The target was a nucleotidyltransferase from Synechococcales.

Target sequence: MPGSSLIPAAGVAPVAHRSDVLDRLTTDASTLRGMGLARCAVFGSFARDQAIHPESDVDLLVSFQPGRKDFDAYLELVDHLETILARRVDLVTTEGLSRHLAASVLAEALDVALGA

Starting minibinder sequence: QEEEEEEEEEEMKRKLEEYIEMLQLYILMIHELRRRAERSGNPELAALLELLEHEYEEYRRKFREMRERYRRLKRRRRRRQ

Backbone model:
């Protein structure tokens, strides 16, 4: 079984629907927590499950556990998320939310259960 | 040489942090503008959206290029220490 290139990796296909994004993030929750993530929410076209096309980015709102946010952790998180979702990821931190722009994001954001 | 590489790494880190802040702002502006353009059908908003999307892609490309340089410098310094 293993030891050949014939075993398909989970998440090979790009996510295509809201449920794909939520399922993959939920399945990966322990890894995401280990990388320092405290909150993860989907917004944009994947949260609305509308107007998704092959080049659509996945929009994610995230926050880090206290003391876990640093520059390298951010870079590693983006790379990891793009790998498991097989799409480009637009990552916004809660600290980066502008007061004037936050309302629409927060109104549609769907939190992912990262567990405890 | 080591002092110069340490200063270069810190400068690249500062630049990358600035890019990250700008990229987040572009993501938010594009998200809001897309909502308004879709609701109104206003061609001026659609044109502004195309402009912002083009600027966002340019910033993202520059960010990824500098990120790769930063990672190469960090690998070189780690091996020398």
């Amino acid at each position: 079984m293993p030891g050949s290139s014939l075993i398909p990796a989970a998440g090979v296909a790009p996510v295509a629907h809201r449920s794909d994004v939520l399922d993959r993030l939920t399945t990966d929750a322990s890894t995401l927590r280990g990388m320092g993530l405290a909150r993860c929410a989907v917004f944009g076209s994947f949260a609305r499950d509308q107007a998704i096309h092959p080049e659509s980015d996945v929009d994610l709102l995230v926050s880090f556990q206290p003391g876990r946010k640093d520059f390298d952790a951010y870079l590693e998180l983006v790379d990891h998320l793009e790998t498991i979702l097989a799409r480009r990821v637009d990552l916004v931190t809660t600290e980066g939310l502008s007061r004037h722009l936050a309302a629409s994001v927060l109104a549609e954001a769907l939190d992912v259960a990262l567990g405890a | 040489q080591e002092e110069e590489e340490e200063e270069e790494e810190e400068e690249m880190k500062r630049k990358l942090e600035e890019y990250i802040e700008m990229l987040q702002l572009y993501i938010l502006m594009i998200h809001e503008l897309r909502r308004r353009a879709e609701r109104s059908g206003n061609p001026e908003l659609a044109a502004l959206l195309e402009l912002l999307e083009h600027e966002y892609e340019e910033y993202r490309r520059k960010f990824r290029e500098m990120r790769e340089r930063y990672r190469r410098l960090k690998r070189r310094r780690r091996r020398r220490q």

Every structure and outcome described here is a computed prediction, plausible but never checked by measurement.

With L28->R/R67->M made in the starting binder, binding to the target was likely to be poorer. On the binder's first helix, L28 had nestled against the target's V92, L97 and L101, whereas arginine only grazed target G96 and L97. On the second helix, M67 still rested on target L75 but gave up a salt bridge to target D79. Either a charge on a greasy patch or the missing ion pair could have been responsible, and the starting sequence remained the working design.

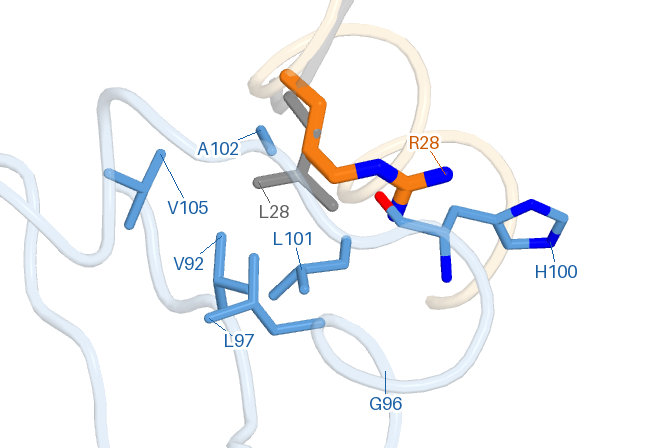
The binder's L28->R mutation near target V92, L97 and L101, with the old side chain in gray, the new one in orange and target residues in blue. These views use one predicted model apiece and draw its polar contacts as dashes; a bond that most other predictions lack is treated as absent in the text.

Binding-wise, the Y56->H candidate was predicted to be about unchanged. The tyrosine on the binder's second helix had hydrogen-bonded to target D90, which the shorter histidine hardly reached. Links from binder E32 to target S104 and from binder R60 to target E82 also disappeared, but so did a close approach between two acids, binder E57 and target D57. These changes may have offset one another, and Y56 stayed.

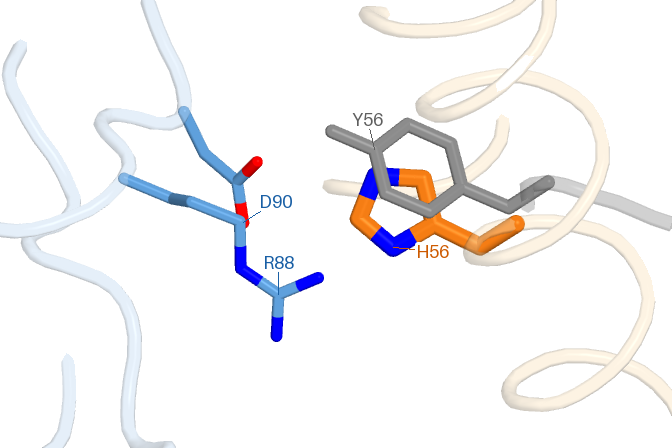
The binder's Y56->H mutation beside target R88 and D90.

Once K13->E was in place, binding was expected to fall far below that of the working design. The lysine on the binder's first helix had lain against target F71, but with glutamate the binder could not be placed reliably on the target. Repulsion from the nearby target D72 was one possible cause, though there were no dependable contacts to check it against.

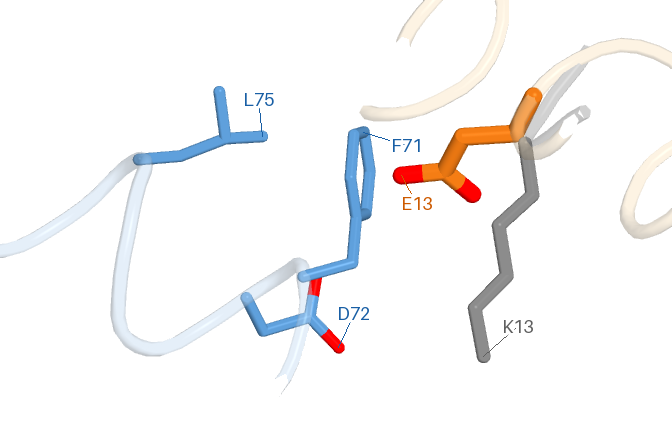
The binder's K13->E mutation, overlaid on the earlier design's pose, near target F71, D72 and L75.

Carrying E32->K/E57->N, the candidate was predicted to be a weaker binder than the working design. On the first helix, E32 had leaned on target L101 and hydrogen-bonded to target S104, while lysine merely brushed the target's H100 and L101. On the second helix, N57 removed the charge conflict with target D57 but reduced a salt bridge with target R88 to a hydrogen bond. Either mutation could have done the harm, and neither was kept.

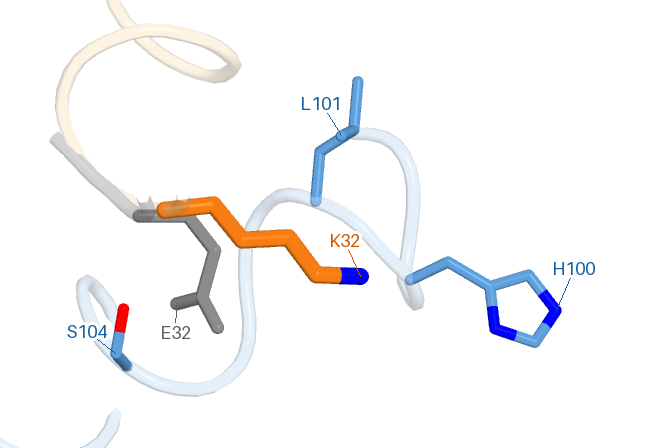
The binder's E32->K mutation with target H100, L101 and S104.

Introducing I27->T gave tighter predicted binding. Like the isoleucine before it, this threonine on the first helix sat against the target's D90 and V92, while elsewhere binder R64 lost a salt bridge to target E82. The contacts offered no clear explanation, although a smaller side chain with a hydroxyl may have been a better neighbor for the charged aspartate. This candidate became the working design.

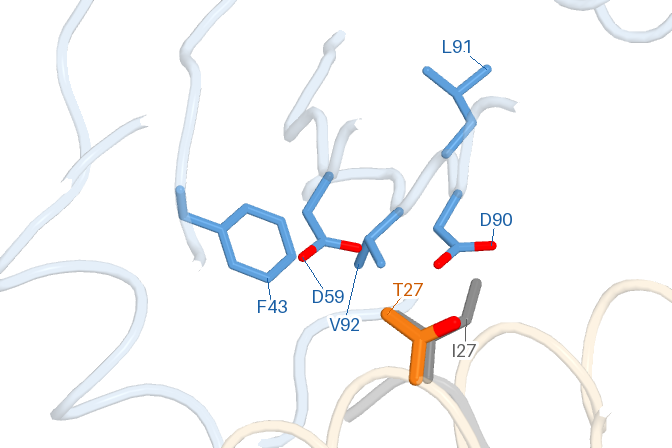
The binder's I27->T mutation among target F43, D59, D90 and V92.

When E57->I was made, binding was expected to be poorer. The glutamate on the binder's second helix had paired with target R88, and isoleucine found no lasting partner. Binder R64 regained its bridge to target E82, apparently without making up the difference. Attraction to the target's R88 seemed worth the cost of holding an acid near its D57.

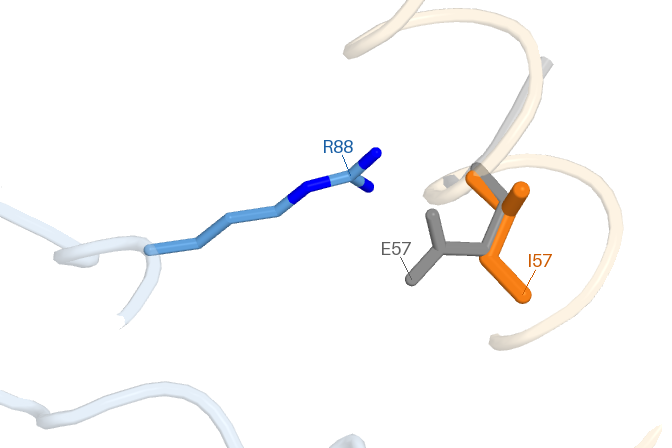
The binder's E57->I mutation next to target R88.

In terms of predicted binding, the I20->M candidate was essentially unchanged. From the binder's first helix, both side chains lay against the target's F71 and Y74, suggesting that these aromatic rings accepted either hydrophobic shape. Binder Y70 lost its contact with target F71, and the working design kept I20.

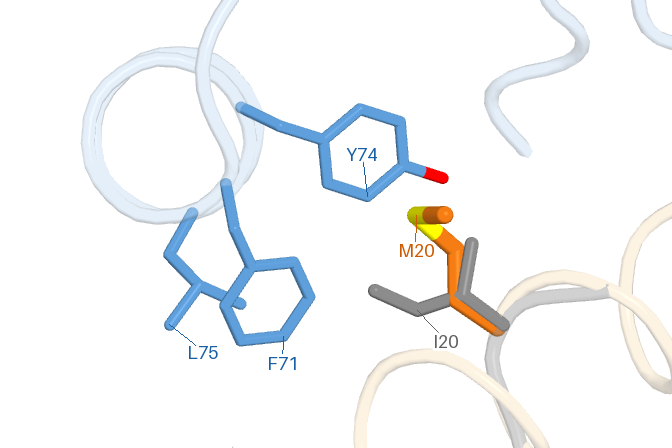
The binder's I20->M mutation beside target F71, Y74 and L75.

Once L25->F/K74->L was applied, binding was expected to decrease relative to the working design. On the first helix, L25 had only skimmed target L101, and phenylalanine made no consistent contact. Toward the end of the second helix, K74 had formed a salt bridge with target D72 that leucine could not reproduce. That loss looked the likelier cause, though K74->L was never tried alone.

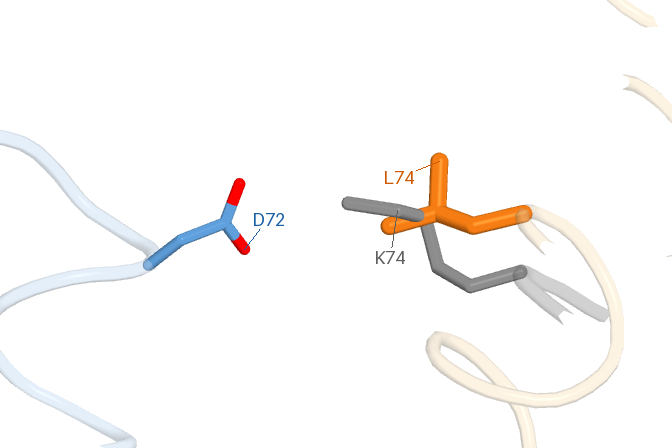
The binder's K74->L mutation next to target D72.

With Y70->M, the candidate was modelled as a weaker binder than the working design. From the second helix, the tyrosine had pressed against target F71 and L75 and hydrogen-bonded to target D72. Methionine held on to none of them, presumably because a flexible chain could not stand in for a broad ring tipped with a hydroxyl.

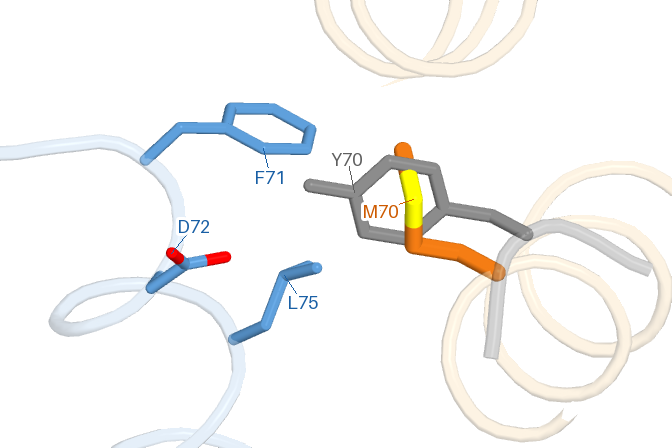
The binder's Y70->M mutation with target F71, D72 and L75.

Introducing R35->E led to looser predicted binding. The arginine on the first helix had rested on target S104, whereas glutamate put a negative charge close to target E108. Binder H31 also stopped packing against the target's S104 and V105. Repulsion between the acids may have unsettled this end of the helix.

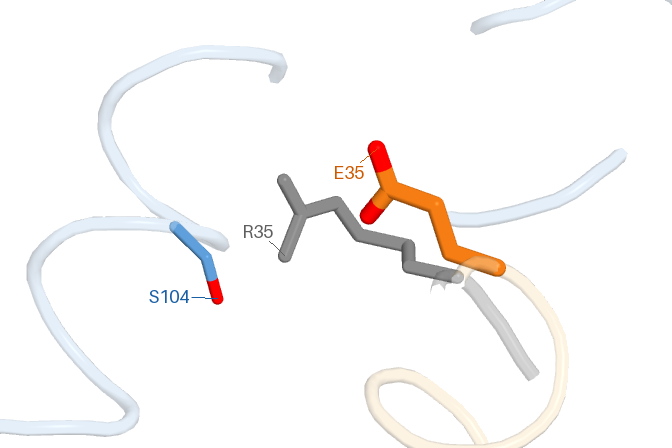
The binder's R35->E mutation beside target S104.

With K13->A/R60->M made, binding was likely to be far poorer. Binder A13 still touched target F71, as the lysine had. The bigger change was on the second helix, where R60 had formed salt bridges with target E82 and D90, hydrogen-bonded to the backbone of target V89 and lain along target R88 despite their shared charge. Methionine kept only a glancing contact with that arginine. Losing this polar network was the more plausible cause, but a contribution from the alanine could not be excluded.

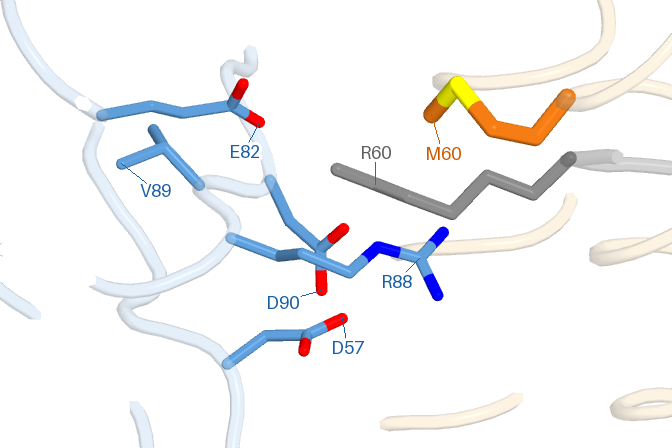
The binder's R60->M mutation among target E82, R88, V89 and D90.

Binding-wise, the L28->A candidate was predicted to be severely impaired. The binder's leucine had spanned target V92, L97 and L101, and alanine reached only the last of these. Binder H31 and R35 also lost their packing against target S104. With no charge added, the result suggested that this hydrophobic patch needed enough bulk to fill it.

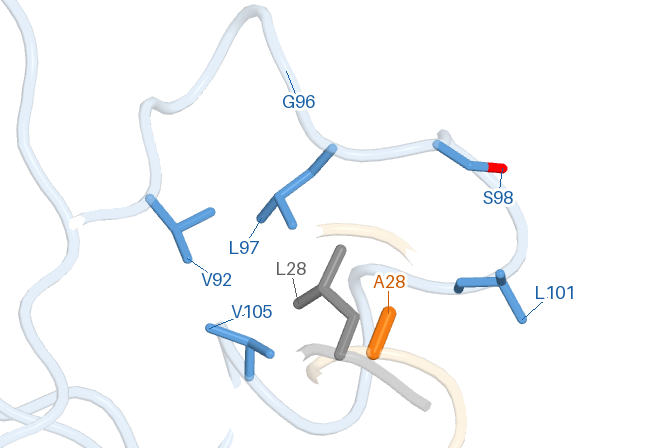
The binder's L28->A mutation facing target V92, L97 and L101.

Once R35->L was in place, binding was expected to increase over the working design. Where the binder's arginine had touched target S104, leucine settled against target R48, and the bridge from binder R64 to target E82 returned. A nonpolar side chain could plausibly lie along the carbon stem of the target's R48 without repelling either that residue or target E108. L35 joined T27 in the working design.

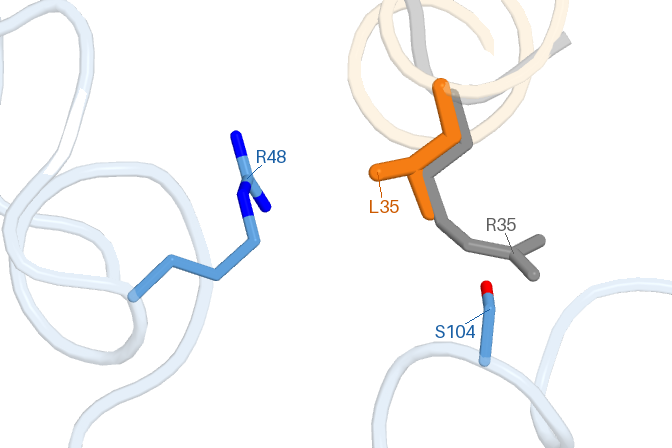
The binder's R35->L mutation with target R48 and S104.

Carrying L35->H/R60->H, the candidate was predicted to bind more weakly than the working design. Binder H35 lost the leucine's contact with target R48 and found no stable replacement. Binder H60 still lay on target R88 but no longer engaged the target's E82, D90 or V89 backbone. Histidine may have been too polar for the first site, too short and weakly charged for the second, or both.

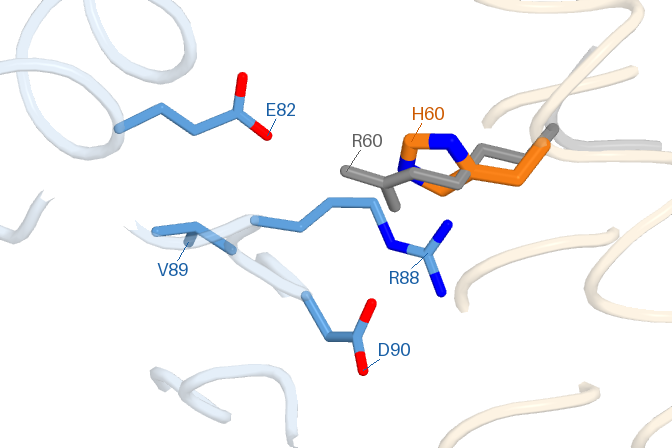
The binder's R60->H mutation near target E82, R88, V89 and D90.

Introducing L28->I/K74->N produced much looser modelled binding. Binder I28 kept target V92 but traded the target's L97 and L101 for H100, while binder N74 lost the bridge to target D72. Contacts shifted along the first helix too: binder E21 and L25 picked up target R99 and H100, as binder E32 and L35 came away from target L101 and R48. Isoleucine branches closer to the backbone than leucine and may have fitted the patch badly, though the lost salt bridge could have shared the blame.

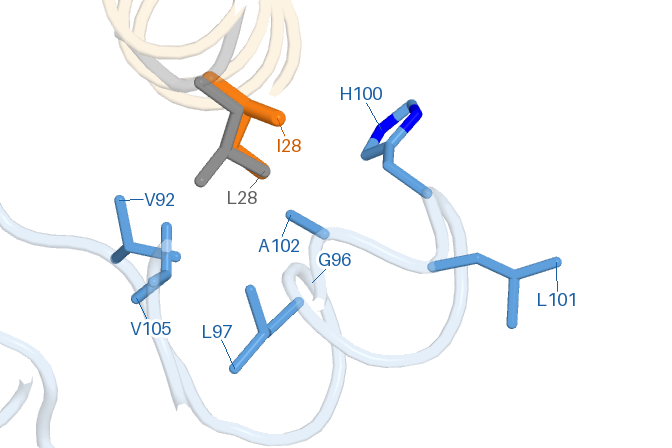
The binder's L28->I mutation among target V92, L97, H100 and L101.

When L25->F/E32->S was made, binding was expected to be poorer. Binder F25 again found no firm partner. Serine, shorter than the binder's glutamate, scarcely reached target L101 and lost the hydrogen bond to target S104. This fitted a useful role for E32, but neither mutation was tested by itself.

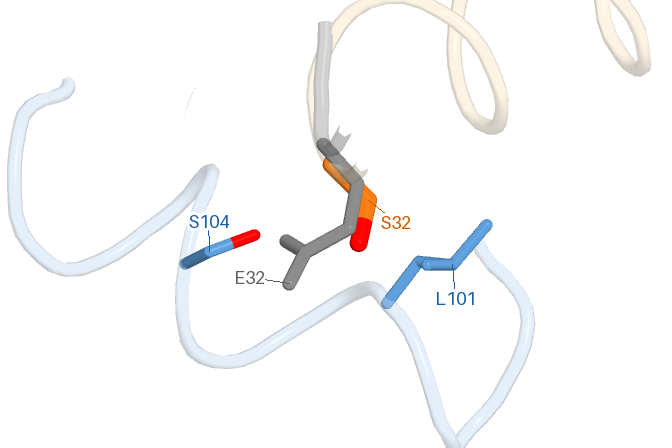
The binder's E32->S mutation beside target L101 and S104.

In predicted binding, the K13->Q/H31->N candidate was improved. Binder Q13 preserved the contact with target F71. Further along the first helix, H31 had touched target F43, S104 and V105 and hydrogen-bonded to target S104 and E108. Asparagine kept the target's F43 and E108, let go of its S104 and V105, and added a hydrogen bond to its R48. A compact amide that both donates and accepts hydrogen bonds may have suited this spot between opposite charges, although the gain could not be assigned to either mutation. Both entered the working design.

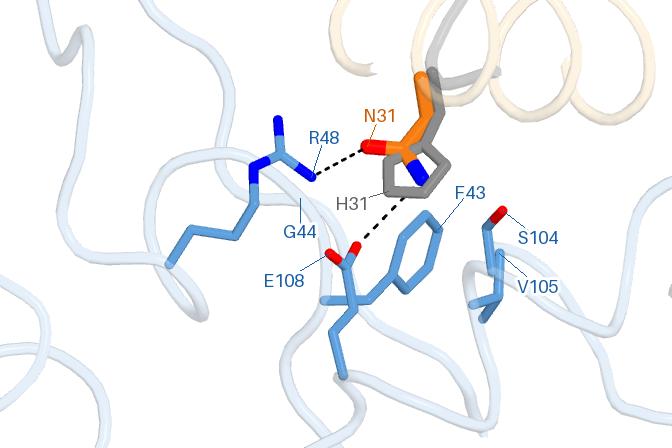
The binder's H31->N mutation among target F43, R48, S104 and E108.

Once L28->E was applied, binding was expected to drop far below that of the working design. The binder's leucine had been surrounded by target F43, V92, L97 and L101. Glutamate kept the latter pair and hydrogen-bonded to the backbone of target S98, but lost the target's F43 and V92. The new bond probably could not repay the cost of placing a charge among hydrophobic residues, so L28 stayed.

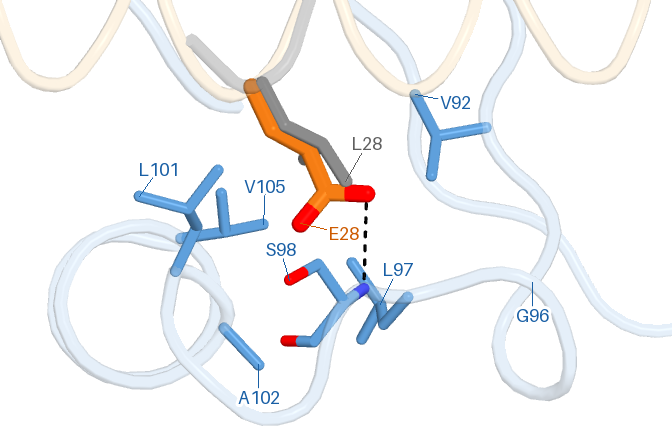
The binder's L28->E mutation near target V92, L97, S98 and L101.

The best design overall carried K13->Q/I27->T/H31->N/R35->L. It was predicted to bind far better than the starting sequence, with a confidently modelled interface.

Final sequence: QEEEEEEEEEEMQRKLEEYIEMLQLYTLMINELRLRAERSGNPELAALLELLEHEYEEYRRKFREMRERYRRLKRRRRRRQ

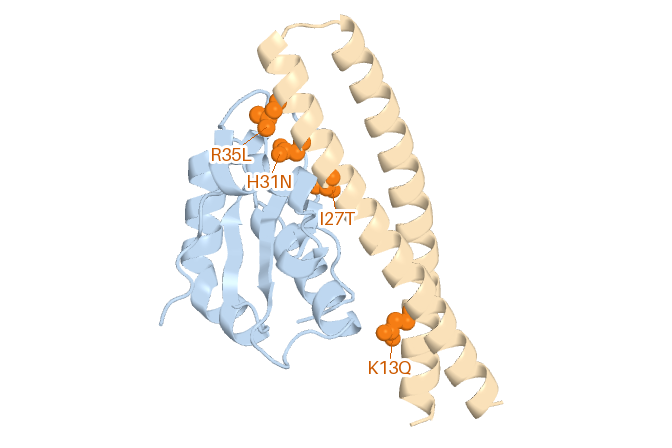
The whole final complex, with the target in pale blue, the binder in pale orange and the side chains that differ from the start as orange spheres.

On the binder's first helix, the predictions favored leucine at 28 against the target's F43, V92, L97 and L101; every candidate with a smaller, charged or differently branched residue there fared worse. Around it, they favored a small polar threonine at 27 and a nonpolar leucine at 35, along with asparagine at 31 and glutamine at 13, which were tested only together. Binder position 20 accepted isoleucine or methionine against the target's aromatic rings. The best design also kept binder E32 bonded to target S104, and binder Q24, never varied, bonded to target T93.

On the second helix, the predictions favored tyrosine at 70 for its combination of packing and hydrogen bonding, while position 56 tolerated tyrosine or histidine. They also favored complementary charges: binder E57 for target R88 and, judging from paired mutations, binder R60 for target E82 and D90 and binder K74 for target D72. The changes they argued against were removing those charges, giving up the ring at 70, disturbing the leucine at 28, and placing glutamate at binder position 13 or 35.